Antibody Fv variants against ribosomal protein uL29

The target was large ribosomal subunit protein uL29 from Acetobacteraceae: MSKIKADTYKIEELRGKSVDELRALLVELKKEQINQRFRLATSQQESTAEIAVVRKAVARIKLLLGEERRKNNSAAPKASAAQS

The starting antibody Fv was: VH: QVQLQESGPGLVKPSETLSLTCTVSGFLDSSSQLHWVRQAPGKGLEWLGVIFYSGRAKYNTPFTSRLTISVDTSKNQFSLKLSSVTAADTAVYYCARKYRVALEHWGQGTLVTVSS VL: EIVLTQSPDFQSVTPKEKVTITCRASQSIFRLLHWYQQKPDQSPKLLIKHTSELLSGIPSRFSGSGSGTDFTLTINSLEAEDAATYYCQQSLSRPLTFGQGTKLEIK

The two are predicted to dock like this:
């Protein structure tokens, strides 16, 4: 029985979150990655599919946080004042 | 300090449109979201939808065809319209501000009764 | 959609006793669970955010714990003013969902 479901971390679902929410979720997912690594090392990980879900979720959140940083930066360098 | 206040008609006839306004005083920033939550008499809390700082709204699935949430950011006023109401829509309607991760600020709520 | 199931639905409690309310999520929500208190004829009031973070002004007799799918709100020594309905709520994904509520009464 999976406790971590892929549909929750689709990019469309994550785009509605604020920067603060994305950062908080990233912290929790990175903790989960560490826990999954320990459970694998001790043969206690129940689902290997969940490992991929968490890894993809982390990558997607990092992508979205990067987009927010670029929006802020690009408003200054190219006189793209219309952003945000 | 953020304060919210719901306003609107307390009585709405079946098949008509319920229309409410939430007026927000205090500071709103891009991490703020305005949510609408309702509570039928004697029942639990039901999330209706959210409007983001950008003005984009998202709705709970049962309400996607009947619900419109909008904002006038120049007046810090948020609107809820729920069309084709029935007695099942009788509830106290709350606006609530999600700051960062939780609904930290709530209005006092306004009872809307749907009755012929 | 993430379903939150609280237990118990109702509890009558003697003052000064310890009260425990549980909330179970249908999938892992990590620590993105929040607790609200609602007194009669009042709007909900946020007590605890992110599982265990007490909001300013909330008495220290309230505490929260858990992670993943199982969460607990604890009132260590119940006061008369704590008679209310308590709701858990998750913020991991839309739609935001609440538990069905736990009503506490004072004996």
């Amino acid at each position: 029985m999976s406790k971590i479901k892929a549909d929750t971390y689709k990019i469309e679902e994550l785009r509605g979150k604020s920067v603060d929410e994305l950062r908080a979720l990233l912290v929790e997912l990175k903790k989960e990655q560490i826990n999954q690594r320990f459970r694998l090392a001790t043969s206690q990980q129940e689902s290997t599919a969940e490992i991929a879900v968490v890894r993809k979720a982390v990558a997607r959140i990092k992508l979205l946080l990067g987009e927010e940083r670029r929006k802020n930066n690009s408003a200054a360098p190219k006189a793209s004042a219309a952003q945000s | 300090q953020v304060q919210l206040q719901e306003s609107g008609p307390g009585l709405v006839k079946p098949s008509e449109t319920l229309s409410l306004t939430c007026t927000v005083s205090g500071f709103l920033d891009s991490s703020s979201q305005l949510h609408w939550v309702r509570q039928a008499p004697g029942k639990g809390l039901e999330w209706l939808g959210v409007i983001f700082y950008s003005g984009r709204a998202k709705y709970n699935t049962p309400f996607t065809s009947r619900l419109t949430i909008s904002v006038d950011t120049s007046k810090n006023q948020f609107s809820l319209k729920l069309s084709s109401v029935t007695a099942a829509d009788t509830a106290v309607y709350y606006c609530a501000r999600k700051y960062r991760v939780a609904l930290e600020h709530w209005g006092q709520g306004t009872l809307v009764t749907v009755s012929s | 959609e993430i379903v939150l199931t609280q237990s118990p639905d109702f509890q009558s409690v003697t003052p000064k006793e310890k009260v425990t309310i549980t909330c179970r999520a249908s999938q892992s929500i990590f620590r993105l669970l929040h607790w609200y208190q609602q007194k009669p004829d009042q709007s909900p009031k946020l007590l605890i955010k992110h599982t265990s973070e007490l909001l300013s002004g909330i008495p220290s007799r309230f505490s929260g714990s858990g992670s993943g799918t199982d969460f607990t709100l604890t009132i260590n020594s119940l006061e008369a003013e704590d008679a209310a309905t308590y709701y858990c709520q998750q913020s991991l994904s839309r739609p935001l969902t609440f538990g069905q509520g736990t009503k506490l009464e004072i004996k």

The site ran from the target's N-terminal loop (Met1 to Lys5), through a helical stretch (Thr8 to Gly16) and a loop at Lys17 and Ser18, onto a helix face where acidic Asp20, Glu21 and Glu28 lay beside nonpolar Ala24, Leu25 and Leu29. All structures and outcomes were computed rather than measured, with each mutation's effect inferred from how a predictive model rated the interface.

Numbering is sequential along each chain, not by an antibody scheme. Binder residues are marked heavy-chain or light-chain, and unmarked residues belong to the target. Each variant was made from, and compared with, the best design so far, called the template.

The first variant was light-chain Phe30Arg + Arg31Lys + Arg94Leu. The phenylalanine had rested against target Ile4, Leu25, Glu28, Leu29 and Glu32, the arginine at 31 against Glu28, and the one at 94 had grazed Glu12, Glu13 and Gly16. The variant ranked far lower. It could not be placed reliably on the target, so its contacts were unknown. A charge facing the nonpolar patch was one plausible cause.

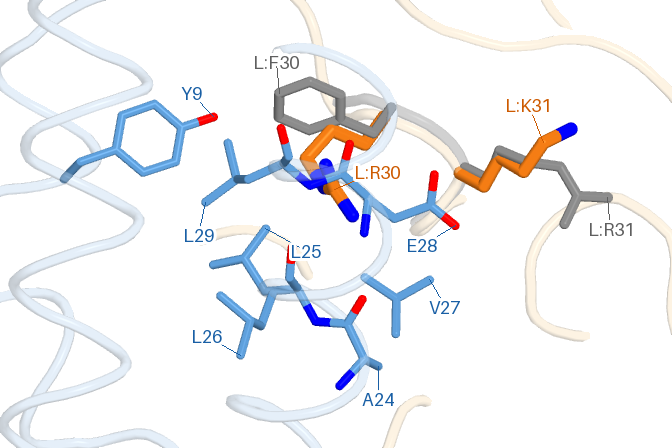
Light-chain Phe30Arg + Arg31Lys laid onto the template's pose near target Leu25, Glu28 and Leu29, with old side chains gray, new ones orange and target residues blue. Dashes in these pictures mark polar contacts in a single prediction; a bond that most other predictions lack is treated as absent in the text.

Light-chain Gln27Met replaced a glutamine that lay against target Lys5 and hydrogen-bonded to Thr8. The ranking hardly moved, and the template stayed. Methionine kept the Lys5 contact but lost the hydrogen bond, and the backbone bond between light-chain Ser28 and Lys3 also went, suggesting that neither bond was essential here.

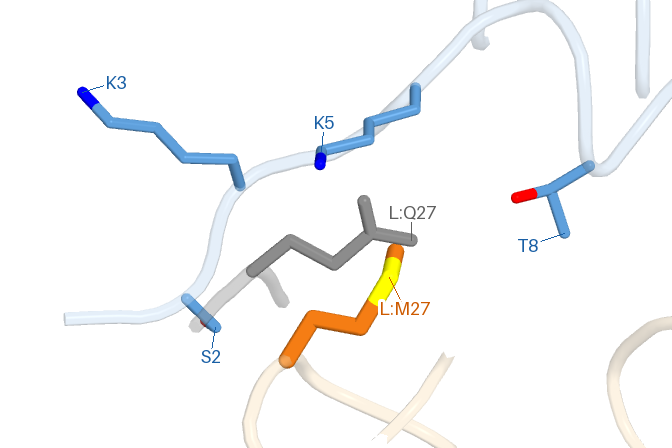
Light-chain Gln27Met beside target Lys3, Lys5 and Thr8.

Next came light-chain Phe30Leu + Leu92Thr + Arg94Asn. The phenylalanine had covered the patch around target Leu25 and Leu29, the leucine had touched Thr8, Tyr9 and Leu25, and the arginine had skimmed Glu12, Glu13 and Gly16. This variant ranked higher and became the template. Light-chain Leu30 touched Glu28 and Leu29, light-chain Thr92 kept just the position's backbone hydrogen bond to Lys17, and the asparagine brushed Glu13. Light-chain Leu32 now reached Leu25, and heavy-chain Lys58 bonded to the Glu12 backbone. Smaller side chains may have let the loops settle better, though no mutation could be credited alone.

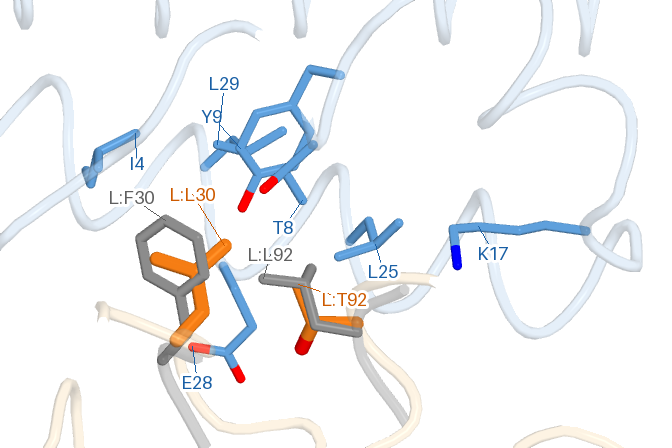
Light-chain Phe30Leu + Leu92Thr among target Tyr9, Lys17, Leu25, Glu28 and Leu29.

Heavy-chain Lys98Glu reversed the charge of a CDR-H3 residue that formed a salt bridge with target Glu21. It ranked far lower. The glutamate hydrogen-bonded to Ser18 but sat close to Glu21, the pose shifted, and heavy-chain Arg100 no longer packed against Asp20. Repulsion between the carboxylates was the likely reason.

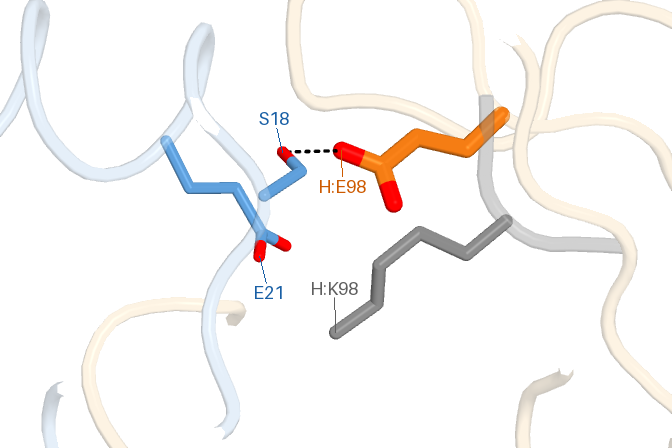
Heavy-chain Lys98Glu with target Ser18 and Glu21.

Light-chain Leu32Phe enlarged a CDR-L1 side chain that touched target Leu25. The result ranked higher and was carried forward. The ring spanned Ala24, Leu25 and Glu28, while light-chain His50 gained packing against Glu28 and heavy-chain Ser31 a hydrogen bond to Asp20. Broader coverage of the helix face probably outweighed the loss of some heavy-chain contacts with Glu12 and Glu21.

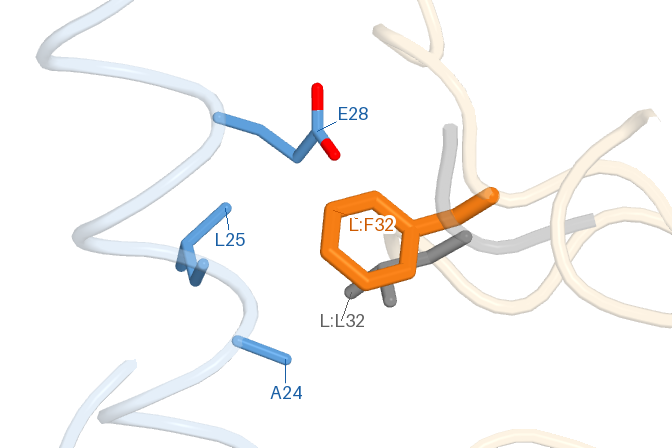
Light-chain Leu32Phe with target Ala24, Leu25 and Glu28.

Heavy-chain Ser31Asp changed the CDR-H1 serine that now bonded to target Asp20. It ranked about level with the template and was not kept. The aspartate made no lasting contact, so that hydrogen bond appeared dispensable.

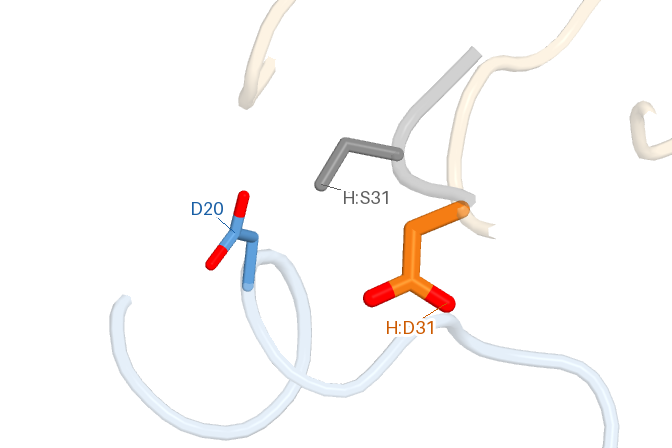
Heavy-chain Ser31Asp near target Asp20.

Heavy-chain Phe52Ser was combined with light-chain Gln27Glu + Phe32Val. The heavy-chain ring had grazed target Gly16, the glutamine had met Lys5 and Thr8, and the light-chain ring had covered Ala24, Leu25 and Glu28. The combination ranked far lower. In a shifted pose, the glutamate preserved the glutamine's contacts, but the serine found no stable partner and the valine scarcely reached Leu25. Uncovering the helix was a likely cost, although it was not tested separately.

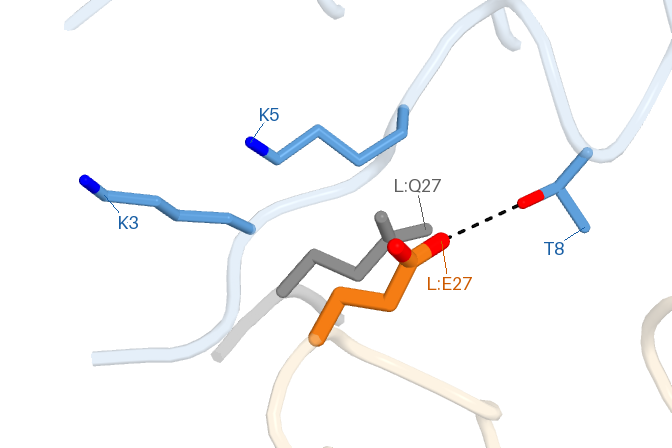
Light-chain Gln27Glu beside target Lys3, Lys5 and Thr8.

Light-chain Gln27Leu + Ser28Asp + Ser93Tyr altered residues facing the start of the target chain. The glutamine had contacted Lys5 and Thr8, the serine at 28 had lain against Lys3 and Ile4 with a backbone bond to Lys3, and the one at 93 had brushed Thr8 and Glu13. This variant ranked far lower. No dependable pose emerged to explain why, though a tyrosine may have been too bulky for a serine's space.

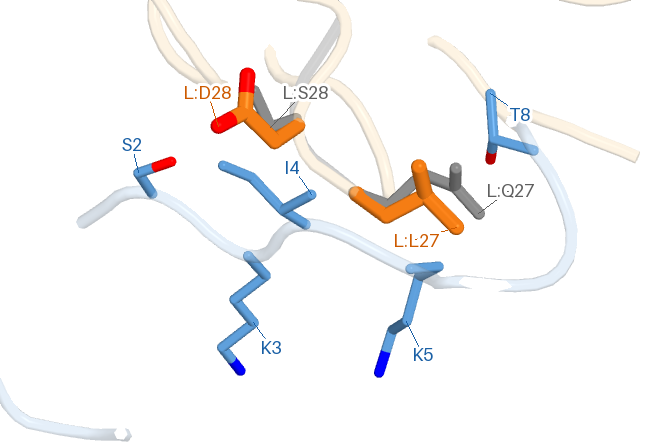
Light-chain Gln27Leu + Ser28Asp laid onto the template's pose near target Lys3, Ile4, Lys5 and Thr8.

Another variant joined heavy-chain Ser31Asp + Lys98Leu to light-chain Thr92Leu. The serine had bonded to target Asp20, the lysine had paired with Glu21, and the threonine's backbone had bonded to Lys17. The ranking was essentially unchanged, and the template stood. The aspartate sat near the like-charged Asp20, heavy-chain Leu98 lay against Glu21, and light-chain Leu92 added contact with Thr8 and Tyr9. Either the salt bridge mattered little or the new packing made up for it.

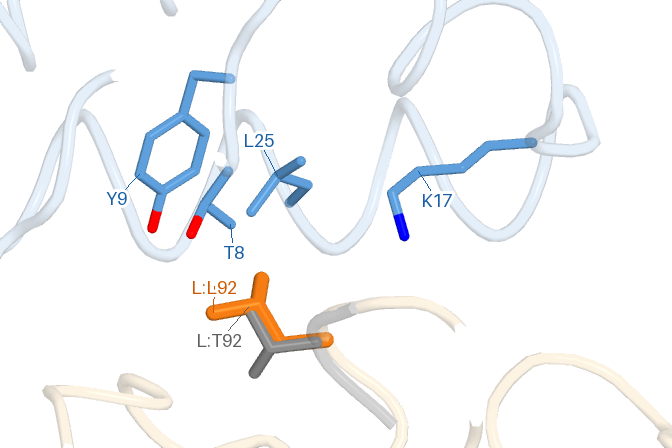
Light-chain Thr92Leu among target Thr8, Tyr9, Lys17 and Leu25.

Heavy-chain Ser31Thr added a methyl group to the side chain bonded to target Asp20. It ranked about the same and was set aside. Threonine gave up the bond and only skimmed Ser18, while heavy-chain Lys98 regained packing against Glu21. Again the mutated position seemed to contribute little.

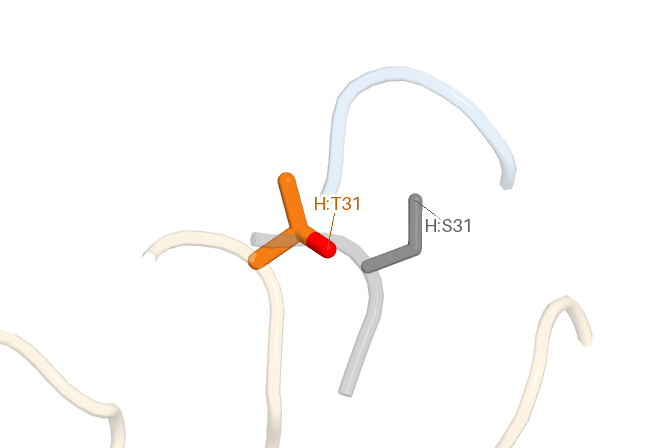
Heavy-chain Ser31Thr, with the template laid onto the new pose and no target residue close enough to draw.

In heavy-chain Phe52Leu + Arg100Lys + Val101Leu, the outgoing arginine had formed a salt bridge with target Asp20, while the phenylalanine and valine had only grazed Gly16 and Ala24, respectively. The variant ranked higher, making it the new template. The leucine at 52 remained marginal, the lysine touched Asp20 without a salt bridge, and the leucine at 101 packed against Glu21 and Ala24. That longer nonpolar reach offered a plausible explanation, but the mutations were only tested together.

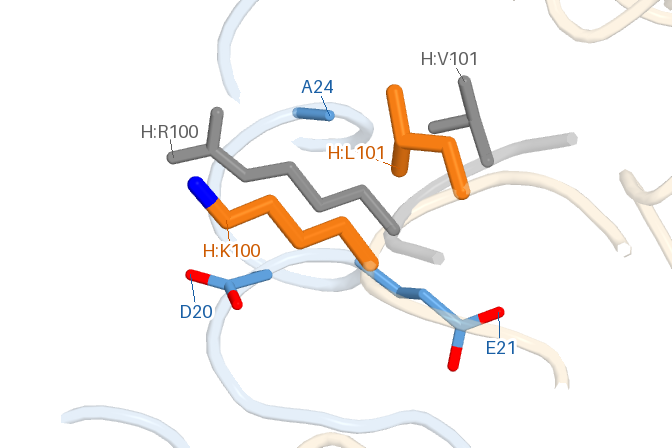
Heavy-chain Arg100Lys + Val101Leu with target Asp20, Glu21 and Ala24.

Light-chain Ser28Trp + Arg31His + Phe32Leu reworked CDR-L1. The serine had met target Lys3 and Ile4, the arginine had rested on Glu28 near Lys31, and the ring had spanned Ala24, Leu25 and Glu28. This set ranked far lower. Tryptophan reached Glu32 but lost the backbone bond to Lys3, histidine hydrogen-bonded to Glu28, and leucine touched only Leu25. Packing of heavy-chain Leu101 against Ala24 and light-chain His50 against Glu28 also disappeared, so thinner coverage of the helix probably contributed.

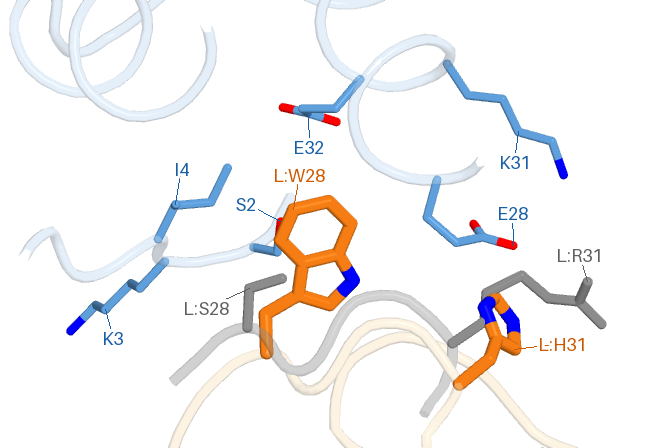
Light-chain Ser28Trp + Arg31His near target Lys3, Ile4, Glu28, Lys31 and Glu32.

Heavy-chain Lys98Leu was then paired with light-chain Thr92Leu + Asn94Arg. The lysine had bridged to target Glu21, the threonine had bonded to Lys17 through its backbone, and the asparagine had brushed Glu13. The variant ranked on a par with the template, which was retained. The heavy-chain leucine packed against Glu21, the light-chain leucine reached Thr8 and Tyr9, and the arginine stayed peripheral. The added packing may have balanced the loss of the salt bridge and of the contact between heavy-chain Lys100 and Asp20.

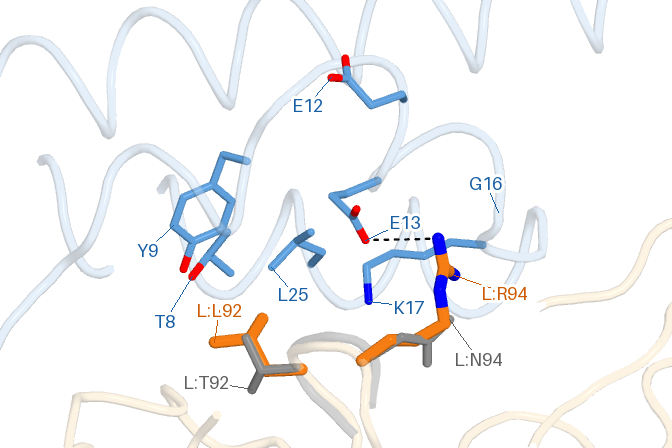
Light-chain Thr92Leu + Asn94Arg among target Thr8, Tyr9, Glu12, Glu13 and Lys17.

Heavy-chain Leu101Asn came with light-chain Ser28Trp + His50Tyr. The leucine had covered target Glu21 and Ala24, the serine had met Lys3 and Ile4, and the CDR-L2 histidine had both touched and hydrogen-bonded to Glu28. Together they ranked far lower. The pose moved, with asparagine keeping only Glu21 and tyrosine leaving Glu28 for Ala24. Since tryptophan preserved the serine's contacts, the losses along the helix seemed the likelier cause.

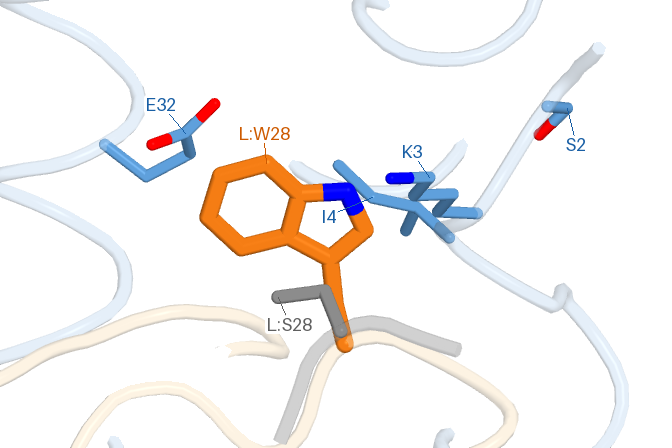
Light-chain Ser28Trp beside target Lys3, Ile4 and Glu32.

The next variant carried heavy-chain Lys100Asn and light-chain Phe32Trp + Thr92Met. The lysine had touched target Asp20, the ring had lain across Ala24, Leu25 and Glu28, and the threonine had bonded to Lys17. It ranked lower. Tryptophan added Glu21 and a hydrogen bond to Glu28, and methionine added Thr8, Tyr9 and Leu25. However, asparagine hardly reached Asp20, heavy-chain Leu101 left Ala24, and light-chain His50 stopped packing against Glu28. The larger side chains may have gained contacts at their neighbours' expense.

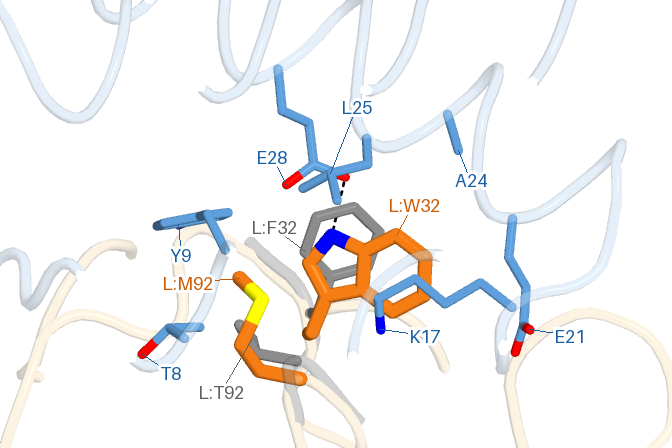
Light-chain Phe32Trp + Thr92Met among target Thr8, Tyr9, Glu21, Ala24, Leu25 and Glu28.

Heavy-chain Lys58Gln + Lys100Tyr was tried with light-chain Thr92Asn. The lysine at 58 had skimmed target Glu12 and Glu13, the one at 100 had rested on Asp20, and the threonine had bonded to Lys17. The result ranked lower. Glutamine grazed Gly16, tyrosine still touched Asp20, and asparagine added a hydrogen bond to Tyr9, while light-chain Ser28 lost packing against Lys3. These contacts did not clearly explain the drop, though removing positive charges near an acidic surface may have mattered.

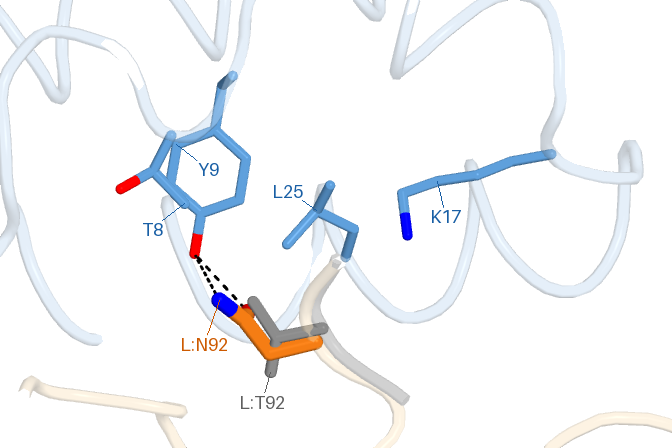
Light-chain Thr92Asn with target Thr8, Tyr9, Lys17 and Leu25.

Heavy-chain Ser54Asp accompanied light-chain Arg31Asn + Phe32Leu. The serine had made no consistent contact, the arginine had touched target Glu28 near Lys31, and the ring had covered Ala24, Leu25 and Glu28. This variant ranked lower than the template. Aspartate stayed clear of the target, and asparagine kept Glu28 without placing a like charge beside Lys31. Leucine reached only Leu25, and light-chain His50 lost packing against Glu28, which pointed to the missing ring as a probable cost.

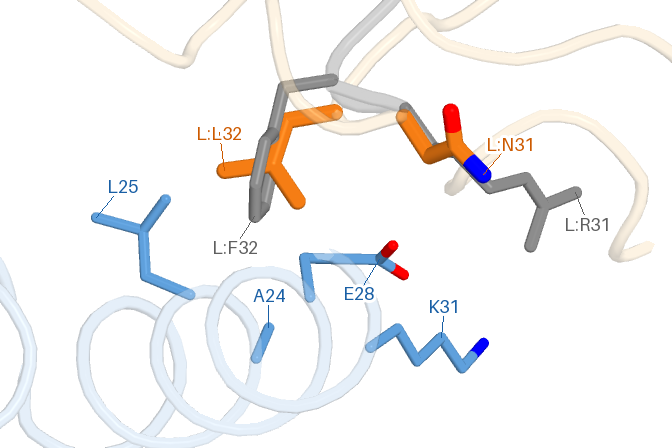
Light-chain Arg31Asn + Phe32Leu near target Ala24, Leu25, Glu28 and Lys31.

Heavy-chain Lys98Leu + Lys100Pro was combined with light-chain Phe32Tyr. The lysines had engaged target Glu21 and Asp20, respectively, and the ring had sat over Ala24, Leu25 and Glu28. The variant ranked far lower, and its placement was too uncertain to assign contacts. Because the same leucine had been tolerated in other combinations, suspicion fell on proline distorting CDR-H3, a poorly accommodated tyrosine hydroxyl, or the loss of both charges at once.

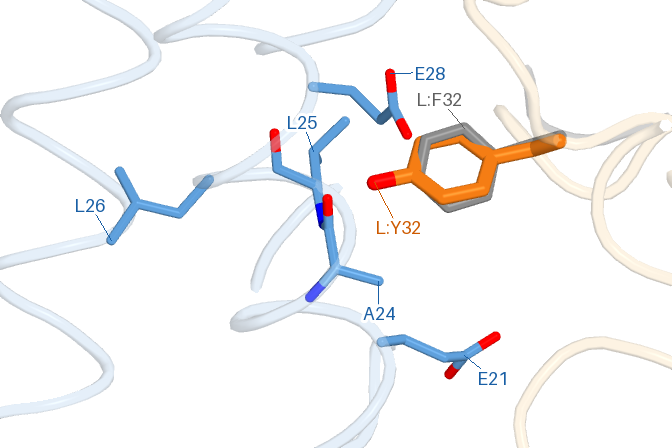
Light-chain Phe32Tyr laid onto the template's pose near target Glu21, Ala24, Leu25 and Glu28.

The best design overall carried heavy-chain Phe52Leu + Arg100Lys + Val101Leu and light-chain Phe30Leu + Leu32Phe + Leu92Thr + Arg94Asn. It ranked far higher than the start, and its interface was predicted with confidence.

Its sequence was: VH: QVQLQESGPGLVKPSETLSLTCTVSGFLDSSSQLHWVRQAPGKGLEWLGVILYSGRAKYNTPFTSRLTISVDTSKNQFSLKLSSVTAADTAVYYCARKYKLALEHWGQGTLVTVSS VL: EIVLTQSPDFQSVTPKEKVTITCRASQSILRFLHWYQQKPDQSPKLLIKHTSELLSGIPSRFSGSGSGTDFTLTINSLEAEDAATYYCQQSTSNPLTFGQGTKLEIK

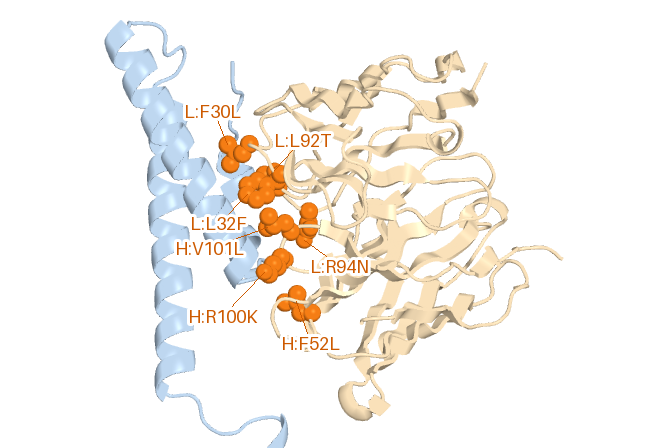
The whole final complex, with the target pale blue, the binder pale orange and side chains that differ from the start as orange spheres.

The predictions favored nonpolar coverage of the target helix from Glu21 to Leu29. The clearest case was phenylalanine at light-chain 32, which outranked leucine as a single mutation. Beside it, the best design had leucines at light-chain 30 and heavy-chain 101, each introduced within a group of mutations, and light-chain His50 bonded to Glu28. Backbone hydrogen bonds from the small light-chain Ser28 and Thr92 held Lys3 and Lys17, respectively.

Near acidic Asp20 and Glu21, the favored design kept heavy-chain Gln33, Lys98 and Lys100. Leucine could stand in at heavy-chain 98 in variants that also carried light-chain Leu92, and the side-chain hydrogen bonds of heavy-chain Ser31 and light-chain Gln27 appeared optional. The predictions argued most directly against an acid at heavy-chain 98. On the weaker evidence of combined mutations, they also disfavored arginine at light-chain 30, tryptophan or aspartate at light-chain 28, proline at heavy-chain 100, and any smaller, larger or more polar replacement tried for light-chain Phe32.